The target was the FAD assembly factor SdhE from Neisseriales: MTSYDPIELKRIRWRSRRGLLELDLVLEKFFAGPFDQLAPAEIEAYRRVLDLPDTDFLDIVNGKADLEDPEEMAIIAILRSL

The starting antibody Fv, numbered sequentially along each chain, was: VH: QVQLQESGPGLVKPSETLSLTCTVSGFSITDGLKHWVRQAPGKGLEWLGVIHHSGAAEYNTPFTSRLTISVDTSKNQFSLKLSSVTAADTAVYYCARSLHFYLDHWGQGTLVTVSS VL: EIVLTQSPDFQSVTPKEKVTITCRASQSIGTKLHWYQQKPDQSPKLLIKHASTLQSGIPSRFSGSGSGTDFTLTINSLEAEDAATYYCQQDLDPEYTFGQGTKLEIK

Here is the predicted structure of the unmutated complex.
């Protein structure tokens, strides 16, 4: 019965505030519902996505490039739908 | 050109509230995260807190009861209020912006002295 | 709270020498560590971001390394203008912390 570490969840929520307005708006919608539906492995994939530089992250969310990892791309697919 | 500039009184009496404003130019207040950092004379850097343009803020734990950081997007400003000050709060106060969570631009700093 | 401990607190150095400053974190912080230089009466200036990435405009004699708990700032050939206090800073937690500082002076 593994749940995601609450300390890491606090860090993830804070690191999701990027200071790039277009990206911040997408992530605000993500945390309004979709994030709460993620399984622990999906949360871990999202944590890795947060390590992207802001401009790369935004380009990927806007469909200009893809990530190679399928788990991370599943997260990107959710973000692109918002 | 990205600039941050602190303003406010340089002298504050004990028990009163220290109030500072950081005015930004060369970038939108919605870009990056906005921080306050202080440095007591002859001492190291002490992080005080950060605010996102949404109003979400995080504070250094010892300051949570006395510190409020706020943002006014219409004025391109963010502010610090530190209540119940003592001589231990005498310091140079810096405002700063973070990009990718590191502090890439800093204000010049303003000395605030807490004295009777 | 994540504590960053720098070593040494103070070092008197000769120009052209290699200088090494360490920063140790009280828990693993990955590469979420940054280095700043502060010259007397000046604001801090970013040198190294993400443990090892040199900030634009910073001379290549500066470099950073490390991950997890142990980090190093290196100045490969010290110049007189490098006399300053150096700070590490972590951003793993929302509550940022700085190391206590390392002061370099020129002999």
């Amino acid at each position: 019965m593994t749940s995601y570490d609450p300390i890491e969840l606090k860090r993830i929520r804070w690191r999701s505030r990027r200071g790039l307005l277009e990206l911040d708006l997408v992530l605000e919608k993500f945390f309004a519902g979709p994030f709460d539906q993620l399984a622990p492995a999906e949360i871990e994939a999202y944590r890795r996505v947060l390590d992207l530089p802001d401009t790369d992250f935004l380009d990927i969310v806007n469909g200009k490039a893809d990530l190679e990892d399928p788990e991370e791309m599943a997260i990107i697919a959710i973000l692109r739908s918002l | 050109q990205v600039q941050l500039q602190e303003s406010g009184p340089g002298l504050v009496k004990p028990s009163e509230t220290l109030s500072l404003t950081c005015t930004v130019s060369g970038f939108s207040i919605t870009d990056g995260l906005k921080h306050w950092v202080r440095q007591a004379p002859g001492k190291g850097l002490e992080w005080l807190g950060v605010i996102h343009h949404s109003g979400a803020a995080e504070y250094n734990t010892p300051f949570t009861s006395r510190l409020t950081i706020s943002v006014d997007t219409s004025k391109n400003q963010f502010s610090l209020k530190l209540s119940s000050v003592t001589a231990a709060d005498t310091a140079v106060y810096y405002c700063a912006r973070s990009l990718h969570f590191y502090l890439d631009h800093w204000g010049q700093g303003t000395l605030v002295t807490v004295s009777s | 709270e994540i504590v960053l401990t720098q070593s040494p607190d103070f070092q008197s150095v000769t120009p052209k020498e290699k200088v090494t400053i360490t920063c140790r974190a009280s828990q693993s912080i990955g590469t979420k560590l940054h280095w700043y230089q502060q010259k007397p009466d000046q604001s801090p200036k970013l040198l190294i971001k993400h443990a090892s990435t040199l900030q634009s405009g910073i001379p290549s004699r500066f470099s950073g390394s490390g991950s997890g708990t142990d980090f190093t700032l290196t100045i490969n050939s010290l110049e007189a203008e490098d006399a300053a206090t150096y700070y590490c800073q972590q951003d793993l937690d929302p509550e940022y912390t700085f190391g206590q500082g390392t002061k370099l002076e020129i002999k």

All structures and binding outcomes here were predicted by a computer model's assessment of the interface, and none was measured.

The first variant combined light Lys32→Gln/Asp93→Gln. The lysine had formed a salt bridge with target Asp51 while lying against the like-charged target Arg15, and the aspartate had paired with target Arg11. The change was predicted to be strongly deleterious, leaving the starting design as the incumbent. The model could not place this antibody reliably. Removing two salt bridges at once may have cost too much, though their contributions could not be separated.

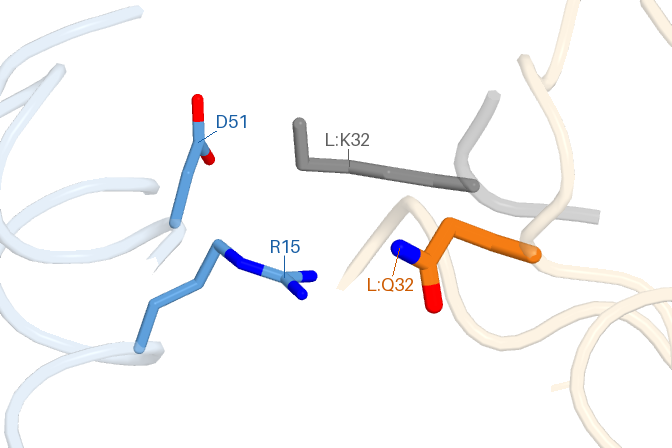
Light Lys32→Gln is shown with target Arg15 and Asp51, with the old side chain gray, the new one orange and the target residues blue. In every panel, a dashed line is a polar contact in that particular model; the text counts only contacts that most of the models share.

Next came heavy Asp31→Glu with light Asp93→Gly. The heavy aspartate had only grazed target Gly19, while the light one held the salt bridge to target Arg11. This pair was predicted to be beneficial and was carried forward. Heavy Glu31 remained marginal, but light Gly93 hydrogen-bonded to target Arg11 through its backbone, and heavy Glu58 gained a salt bridge to target Lys10. Glycine's flexibility may have let the loop settle differently, and an acid at light 93 appeared dispensable.

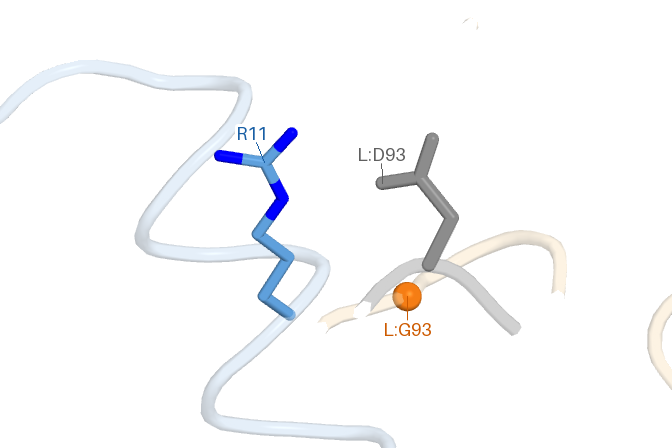
Light Ser-free loop substitution Asp93→Gly is shown with target Arg11.

Heavy Ser98→Gln and light Pro94→Asp replaced a serine with no lasting target contact and a proline resting against target Lys10 and Arg11. The prediction was beneficial, and both substitutions joined the incumbent. Light Asp94 formed a salt bridge with target Lys10 and lay against target Trp14, while heavy Gln98 still made no consistent contact. The new charge pair offered a plausible explanation, but an indirect effect on CDR-H3 was also possible.

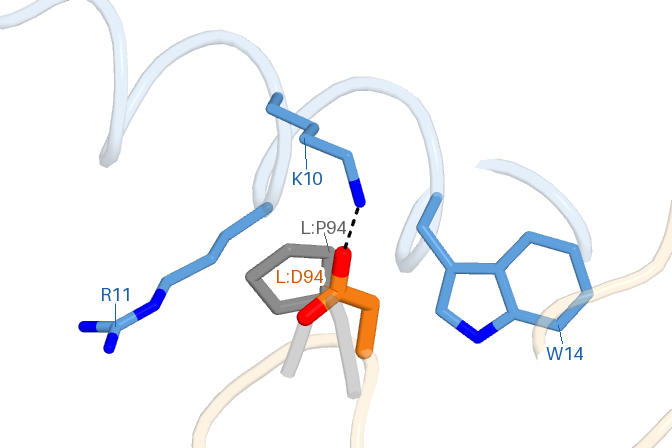
Light Pro94→Asp appears beside target Lys10, Arg11 and Trp14.

Heavy Leu33→Gln/Ala57→Leu came with light Lys32→Asn. The leucine had brushed target Trp14 and Arg17, the alanine had brushed the same tryptophan, and the lysine had bridged to target Asp51 near target Arg15 and Arg47. Together they were predicted to be strongly deleterious. No dependable binding geometry emerged. Asparagine may have been too short to replace the lysine's contacts, although either heavy substitution could also have mattered.

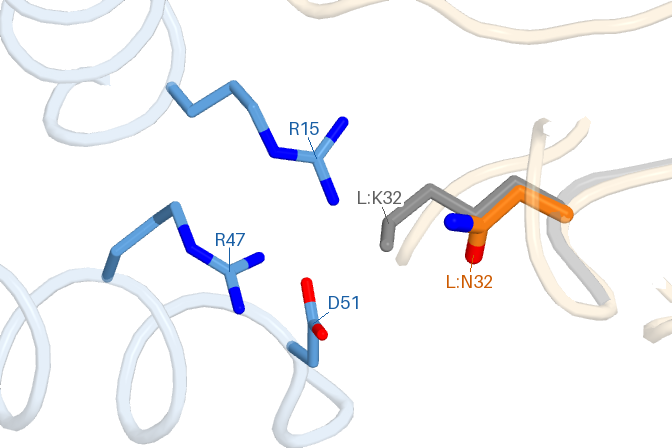
Light Lys32→Asn is overlaid on the earlier design's pose, with target Arg15, Arg47 and Asp51.

In light Leu92→Glu/Tyr96→Phe, the leucine's backbone had hydrogen-bonded to target Arg15 and the tyrosine to target Trp14. The model predicted a deleterious effect, so the incumbent stood. Light Glu92 gained a salt bridge to target Arg11, but light Phe96 made no stable contact, and light Asp94 lost its hold on target Lys10 and Trp14. The added charge pair apparently did not repay those losses.

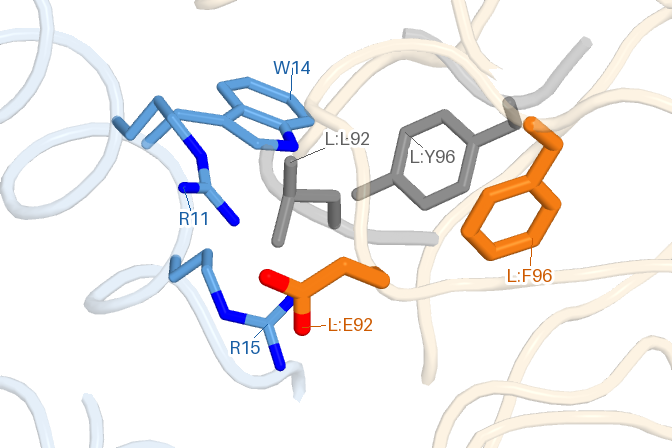
Light Leu92→Glu/Tyr96→Phe is drawn with target Arg11, Trp14 and Arg15.

The following variant was heavy Leu33→Asn/His52→Tyr/Phe101→Arg. The leucine had skimmed target Trp14 and Arg17, the histidine had touched target Arg17 and hydrogen-bonded to target Asp24, and the phenylalanine had lain against target Arg15, Arg18 and Asp51. Predicted to be beneficial, this became the incumbent.

In a shifted pose, heavy Arg101 hydrogen-bonded to the backbone of target Trp14 and Arg17 and lay along target Trp14, Arg15 and Arg18. Heavy Tyr52 kept the contact with target Arg17, heavy Asn33 touched only lightly, and heavy Glu31 and His53 reached target Leu21. Arginine can donate hydrogen bonds to backbone carbonyls, which may have outweighed the nearby positive charge, although this variant did not isolate that effect.

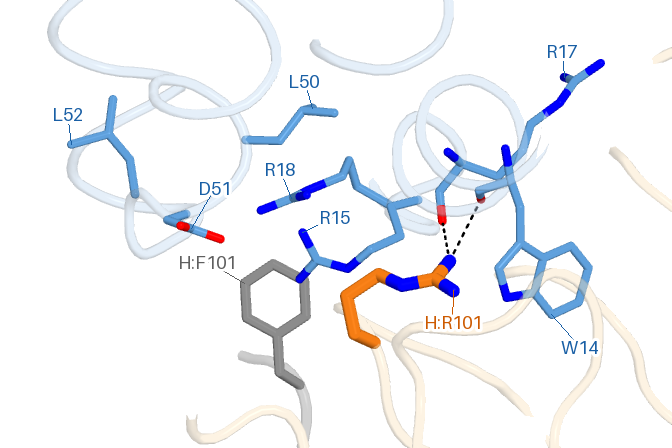
Heavy Phe101→Arg is shown among target Trp14, Arg15, Arg17, Arg18, Leu50, Asp51 and Leu52.

Heavy His53→Asn was then combined with light Gly93→Trp/Tyr96→Lys. The histidine had touched target Leu21 and hydrogen-bonded to target Glu28, while both light residues had engaged target Trp14. A strongly deleterious effect was predicted. The antibody adopted a different pose, in which heavy Asn53 bonded to target Asp54, light Trp93 met target Arg47 and light Lys96 paired with target Asp51. New bulk and charge beside target Trp14 may have disfavored the previous arrangement.

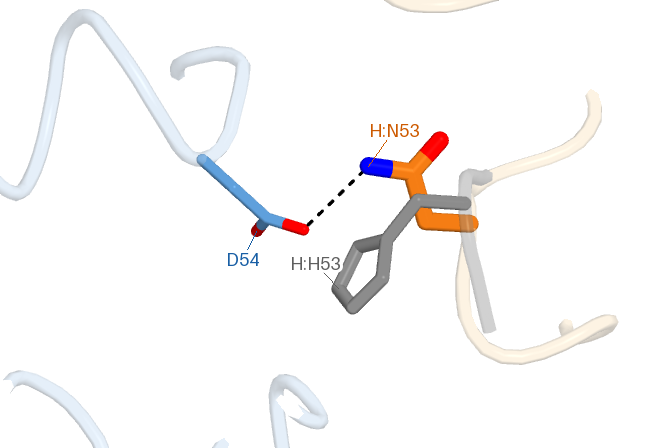
Heavy His53→Asn is shown with target Asp54, with the old binder laid onto the new pose.

Heavy Arg101→Asp with light Asp91→Gln altered the arginine bonded to the target backbone and an aspartate paired with target Arg15. The combination was predicted to be severely deleterious, and it yielded no trustworthy complex. An acid might seem suited to this arginine-rich surface, but aspartate has neither arginine's reach nor its hydrogen-bond donors. Losing the light-chain salt bridge could have compounded the problem.

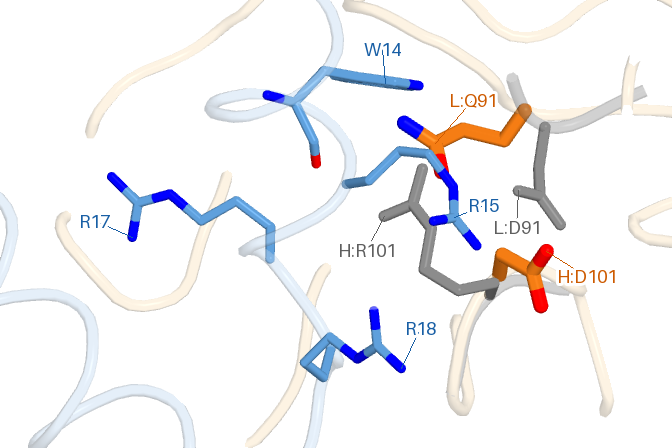
Heavy Arg101→Asp and light Asp91→Gln are overlaid on the earlier design's pose, with target Trp14, Arg15, Arg17 and Arg18.

Another variant paired heavy His53→Asn with light Asp91→Ser, changing the histidine beside target Leu21 and Glu28 and the acid facing target Arg15. Its predicted effect was strongly deleterious. The binding pose changed, with heavy Asn53 hydrogen-bonding to target Asp54 and light Ser91 lacking a regular partner. Both variants containing heavy Asn53 had moved, suggesting that the histidine helped set the orientation.

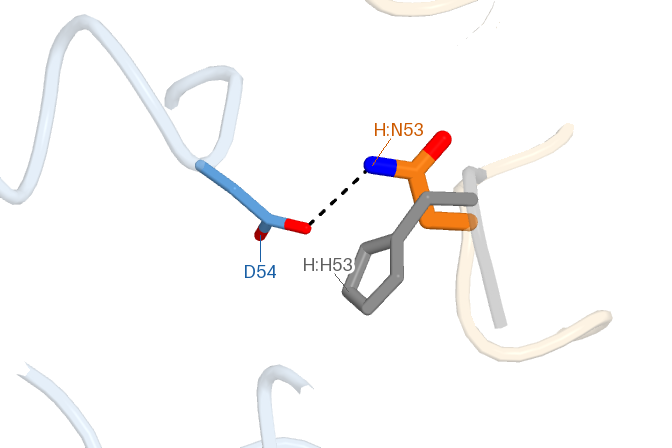
Heavy His53→Asn appears with target Asp54, with the old binder superimposed on the new pose.

Heavy Val50→Phe and light Lys32→Pro replaced a valine touching target Trp14 and the lysine spanning target Arg15 and Asp51. These were predicted to be highly deleterious. Heavy Phe50 still met the tryptophan, but light Pro32 had no persistent contact, and both heavy Arg101 and light Asp91 lost interactions with target Arg15. Disruption around that target arginine was a likely contributor.

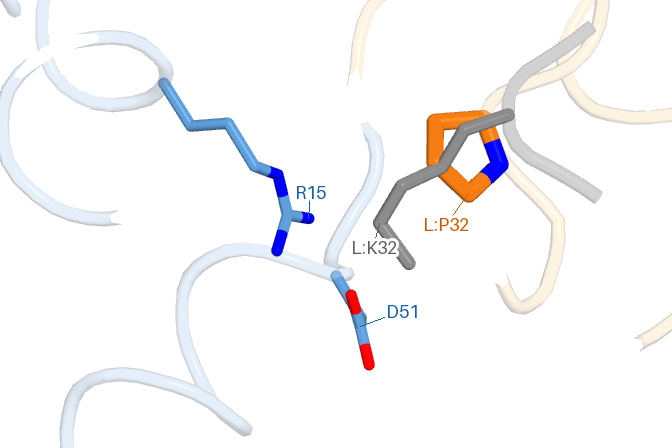
Light Lys32→Pro is drawn with target Arg15 and Asp51.

Heavy Glu31→Tyr/Leu99→Tyr was tried with light Gly93→Val. Both heavy residues had rested on target Leu20, the glutamate also bonding to the backbone of target Leu21, and the glycine's backbone had bonded to target Trp14. The prediction was strongly deleterious. With no credible pose to inspect, crowding by the larger side chains was only a possible explanation.

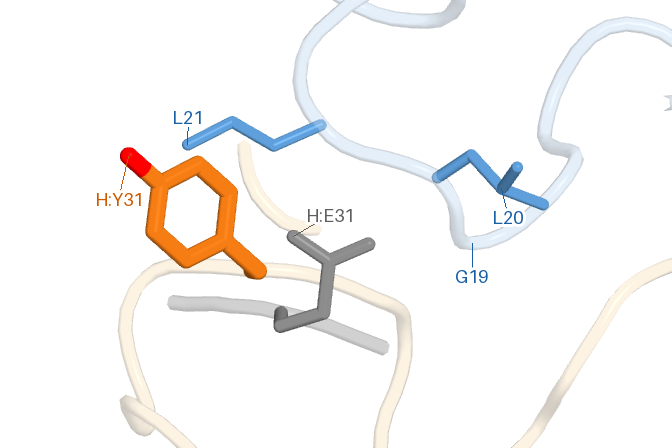
Heavy Glu31→Tyr is laid onto the earlier design's pose, with target Gly19, Leu20 and Leu21.

For heavy Asn33→Tyr with light Lys32→Asp, the asparagine had made glancing contacts with target Arg17, Arg18, Gly19 and Asp24, and the lysine had paired with target Asp51. The model predicted this to be strongly deleterious. Heavy Tyr33 made closer contacts, including a hydrogen bond to target Asp24, but heavy Glu31 lost its bond to target Leu21. Light Asp32 merely grazed target Arg15. A short acid was probably a poor replacement near target Asp51.

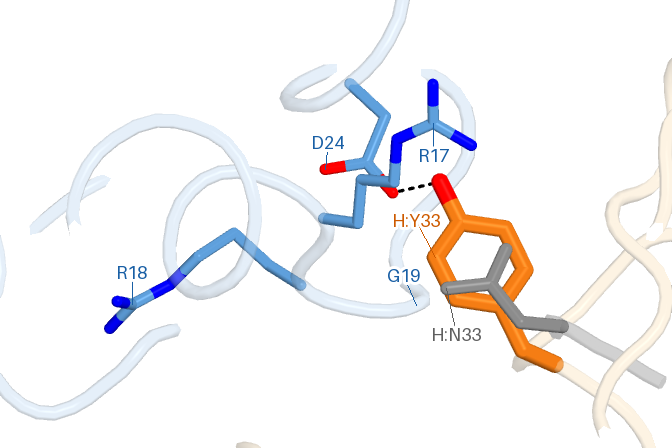
Heavy Asn33→Tyr is shown with target Arg17, Arg18, Gly19 and Asp24.

Light Lys32→Tyr/Asp94→Pro changed the lysine bridged to target Asp51 beside target Arg15, along with the aspartate bridged to target Lys10. This variant was predicted to be beneficial and replaced the incumbent. Light Tyr32 lay against target Arg15 and hydrogen-bonded to both it and target Asp51, while light Pro94 met target Ile7 and Lys10. Tyrosine plausibly served both charged neighbors without lysine's repulsion, though the restored proline may have shared the credit.

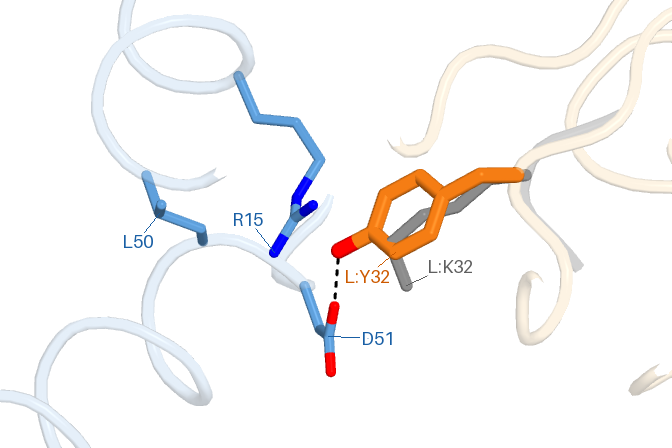
Light Lys32→Tyr appears with target Arg15, Leu50 and Asp51.

Heavy Tyr52→Ile accompanied light Leu92→Asp/Tyr96→Val. The heavy tyrosine had contacted target Arg17, the leucine target Arg11 and Arg15, and the light tyrosine target Trp14. The set was predicted to be deleterious. Heavy Ile52 and light Val96 kept those partners, and light Asp92 formed a salt bridge with target Arg15. However, heavy Leu99 and His100 lost contact with target Leu20, which may have outweighed the new charge pair.

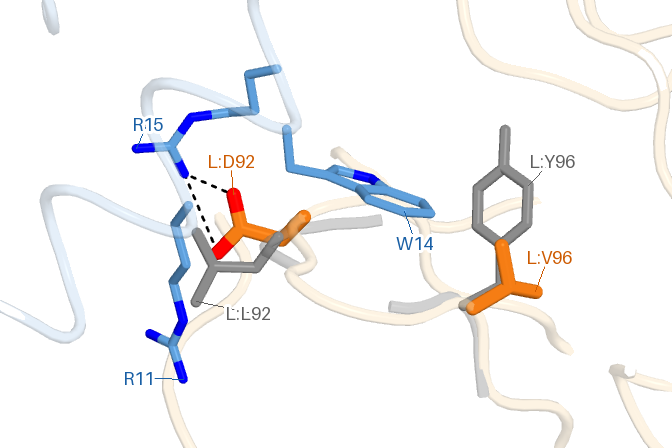
Light Leu92→Asp/Tyr96→Val is shown with target Arg11, Trp14 and Arg15.

Heavy Gln98→Ser/Arg101→Phe restored two starting residues. By then the glutamine had a hydrogen bond to the backbone of target Arg17, and the arginine bonded to the backbone of target Trp14 and Arg17. Reverting them was predicted to be deleterious. Heavy Ser98 fell out of contact, and heavy Phe101 touched target Arg15 and Arg18 without hydrogen bonding. This supported a role for the backbone bonds, without separating the two positions.

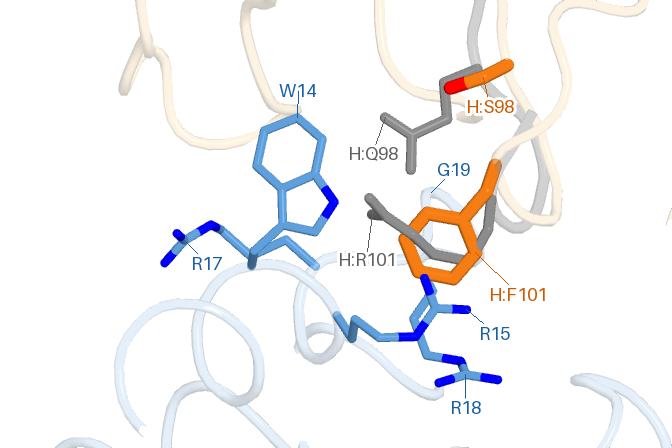
Heavy Gln98→Ser/Arg101→Phe is drawn with target Trp14, Arg15, Arg17, Arg18 and Gly19.

Heavy Ala56→Val and light Asp91→Asn changed an alanine just within reach of target Arg17 and an aspartate hydrogen-bonded to target Trp14. A deleterious result was predicted. Heavy Val56 found no lasting partner, light Asn91 only brushed target Trp14 and Arg15, and CDR-H3 lost contacts with target Arg17 and Leu20. Since asparagine preserves aspartate's size, the missing charge may have mattered, though the valine could not be excluded.

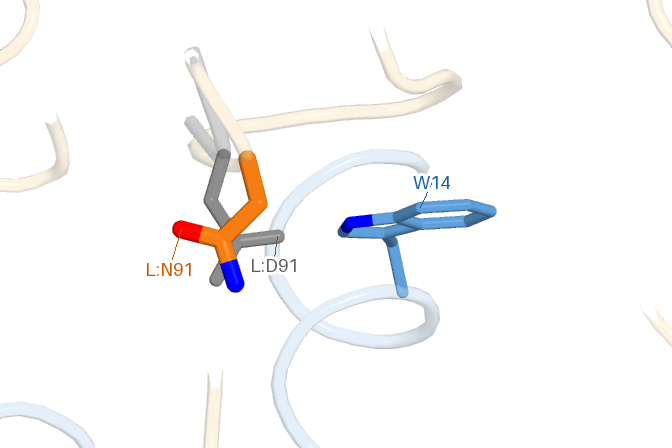
Light Asp91→Asn is shown with target Trp14.

The best design overall was the incumbent produced by light Lys32→Tyr/Asp94→Pro, and it was predicted to bind far better than the start. It carried heavy Asp31→Glu/Leu33→Asn/His52→Tyr/Ser98→Gln/Phe101→Arg and light Lys32→Tyr/Asp93→Gly, with light 94 back at its original proline. Its interface was modelled with confidence.

Its sequence was: VH: QVQLQESGPGLVKPSETLSLTCTVSGFSITEGNKHWVRQAPGKGLEWLGVIYHSGAAEYNTPFTSRLTISVDTSKNQFSLKLSSVTAADTAVYYCARQLHRYLDHWGQGTLVTVSS VL: EIVLTQSPDFQSVTPKEKVTITCRASQSIGTYLHWYQQKPDQSPKLLIKHASTLQSGIPSRFSGSGSGTDFTLTINSLEAEDAATYYCQQDLGPEYTFGQGTKLEIK

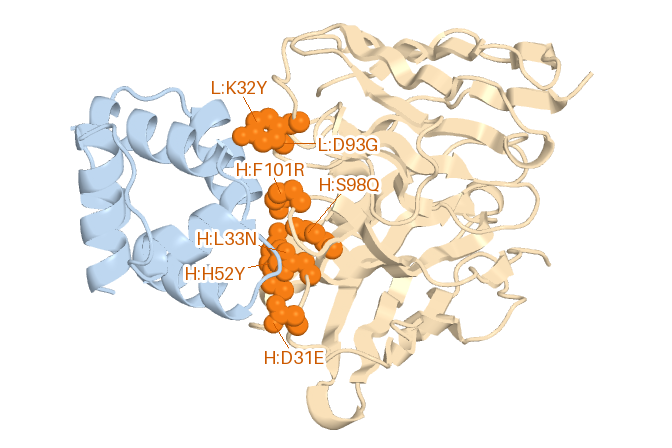
The whole final complex is shown with the target pale blue, the binder pale orange and the side chains that differ from the start as orange spheres.

The predictions favored a binder that surrounded target Trp14 and Arg15 and hydrogen-bonded to the target backbone from Arg17 to Leu21. On the heavy chain, this meant a long donor, Arg101, with Gln98, Glu31 and the backbones of Gly32 and His100 supplying further bonds. Heavy Leu99 and His100 covered target Leu20, heavy Tyr52 lay against target Arg17, and heavy His53 engaged target Leu21 and Glu28.

On the light chain, the predictions favored Tyr32 to span target Arg15 and Asp51, an acid at 91, leucine at 92 and a small, flexible Gly93. Light Tyr96 and heavy Trp47 provided aromatic contacts for target Trp14. Light 94 appeared more tolerant, since both aspartate and proline featured in predicted gains.

The predictions disfavored variants with glutamine, asparagine, aspartate or proline at light 32, a neutral light 91, an acidic light 92, bulky hydrophobic residues at light 93, or replacements for heavy His53 or Arg101. Because substitutions always came in groups, these preferences remained inferences. Across the variants, backbone hydrogen bonds and preserved packing seemed a better guide to predicted binding than adding acids opposite the target's arginines.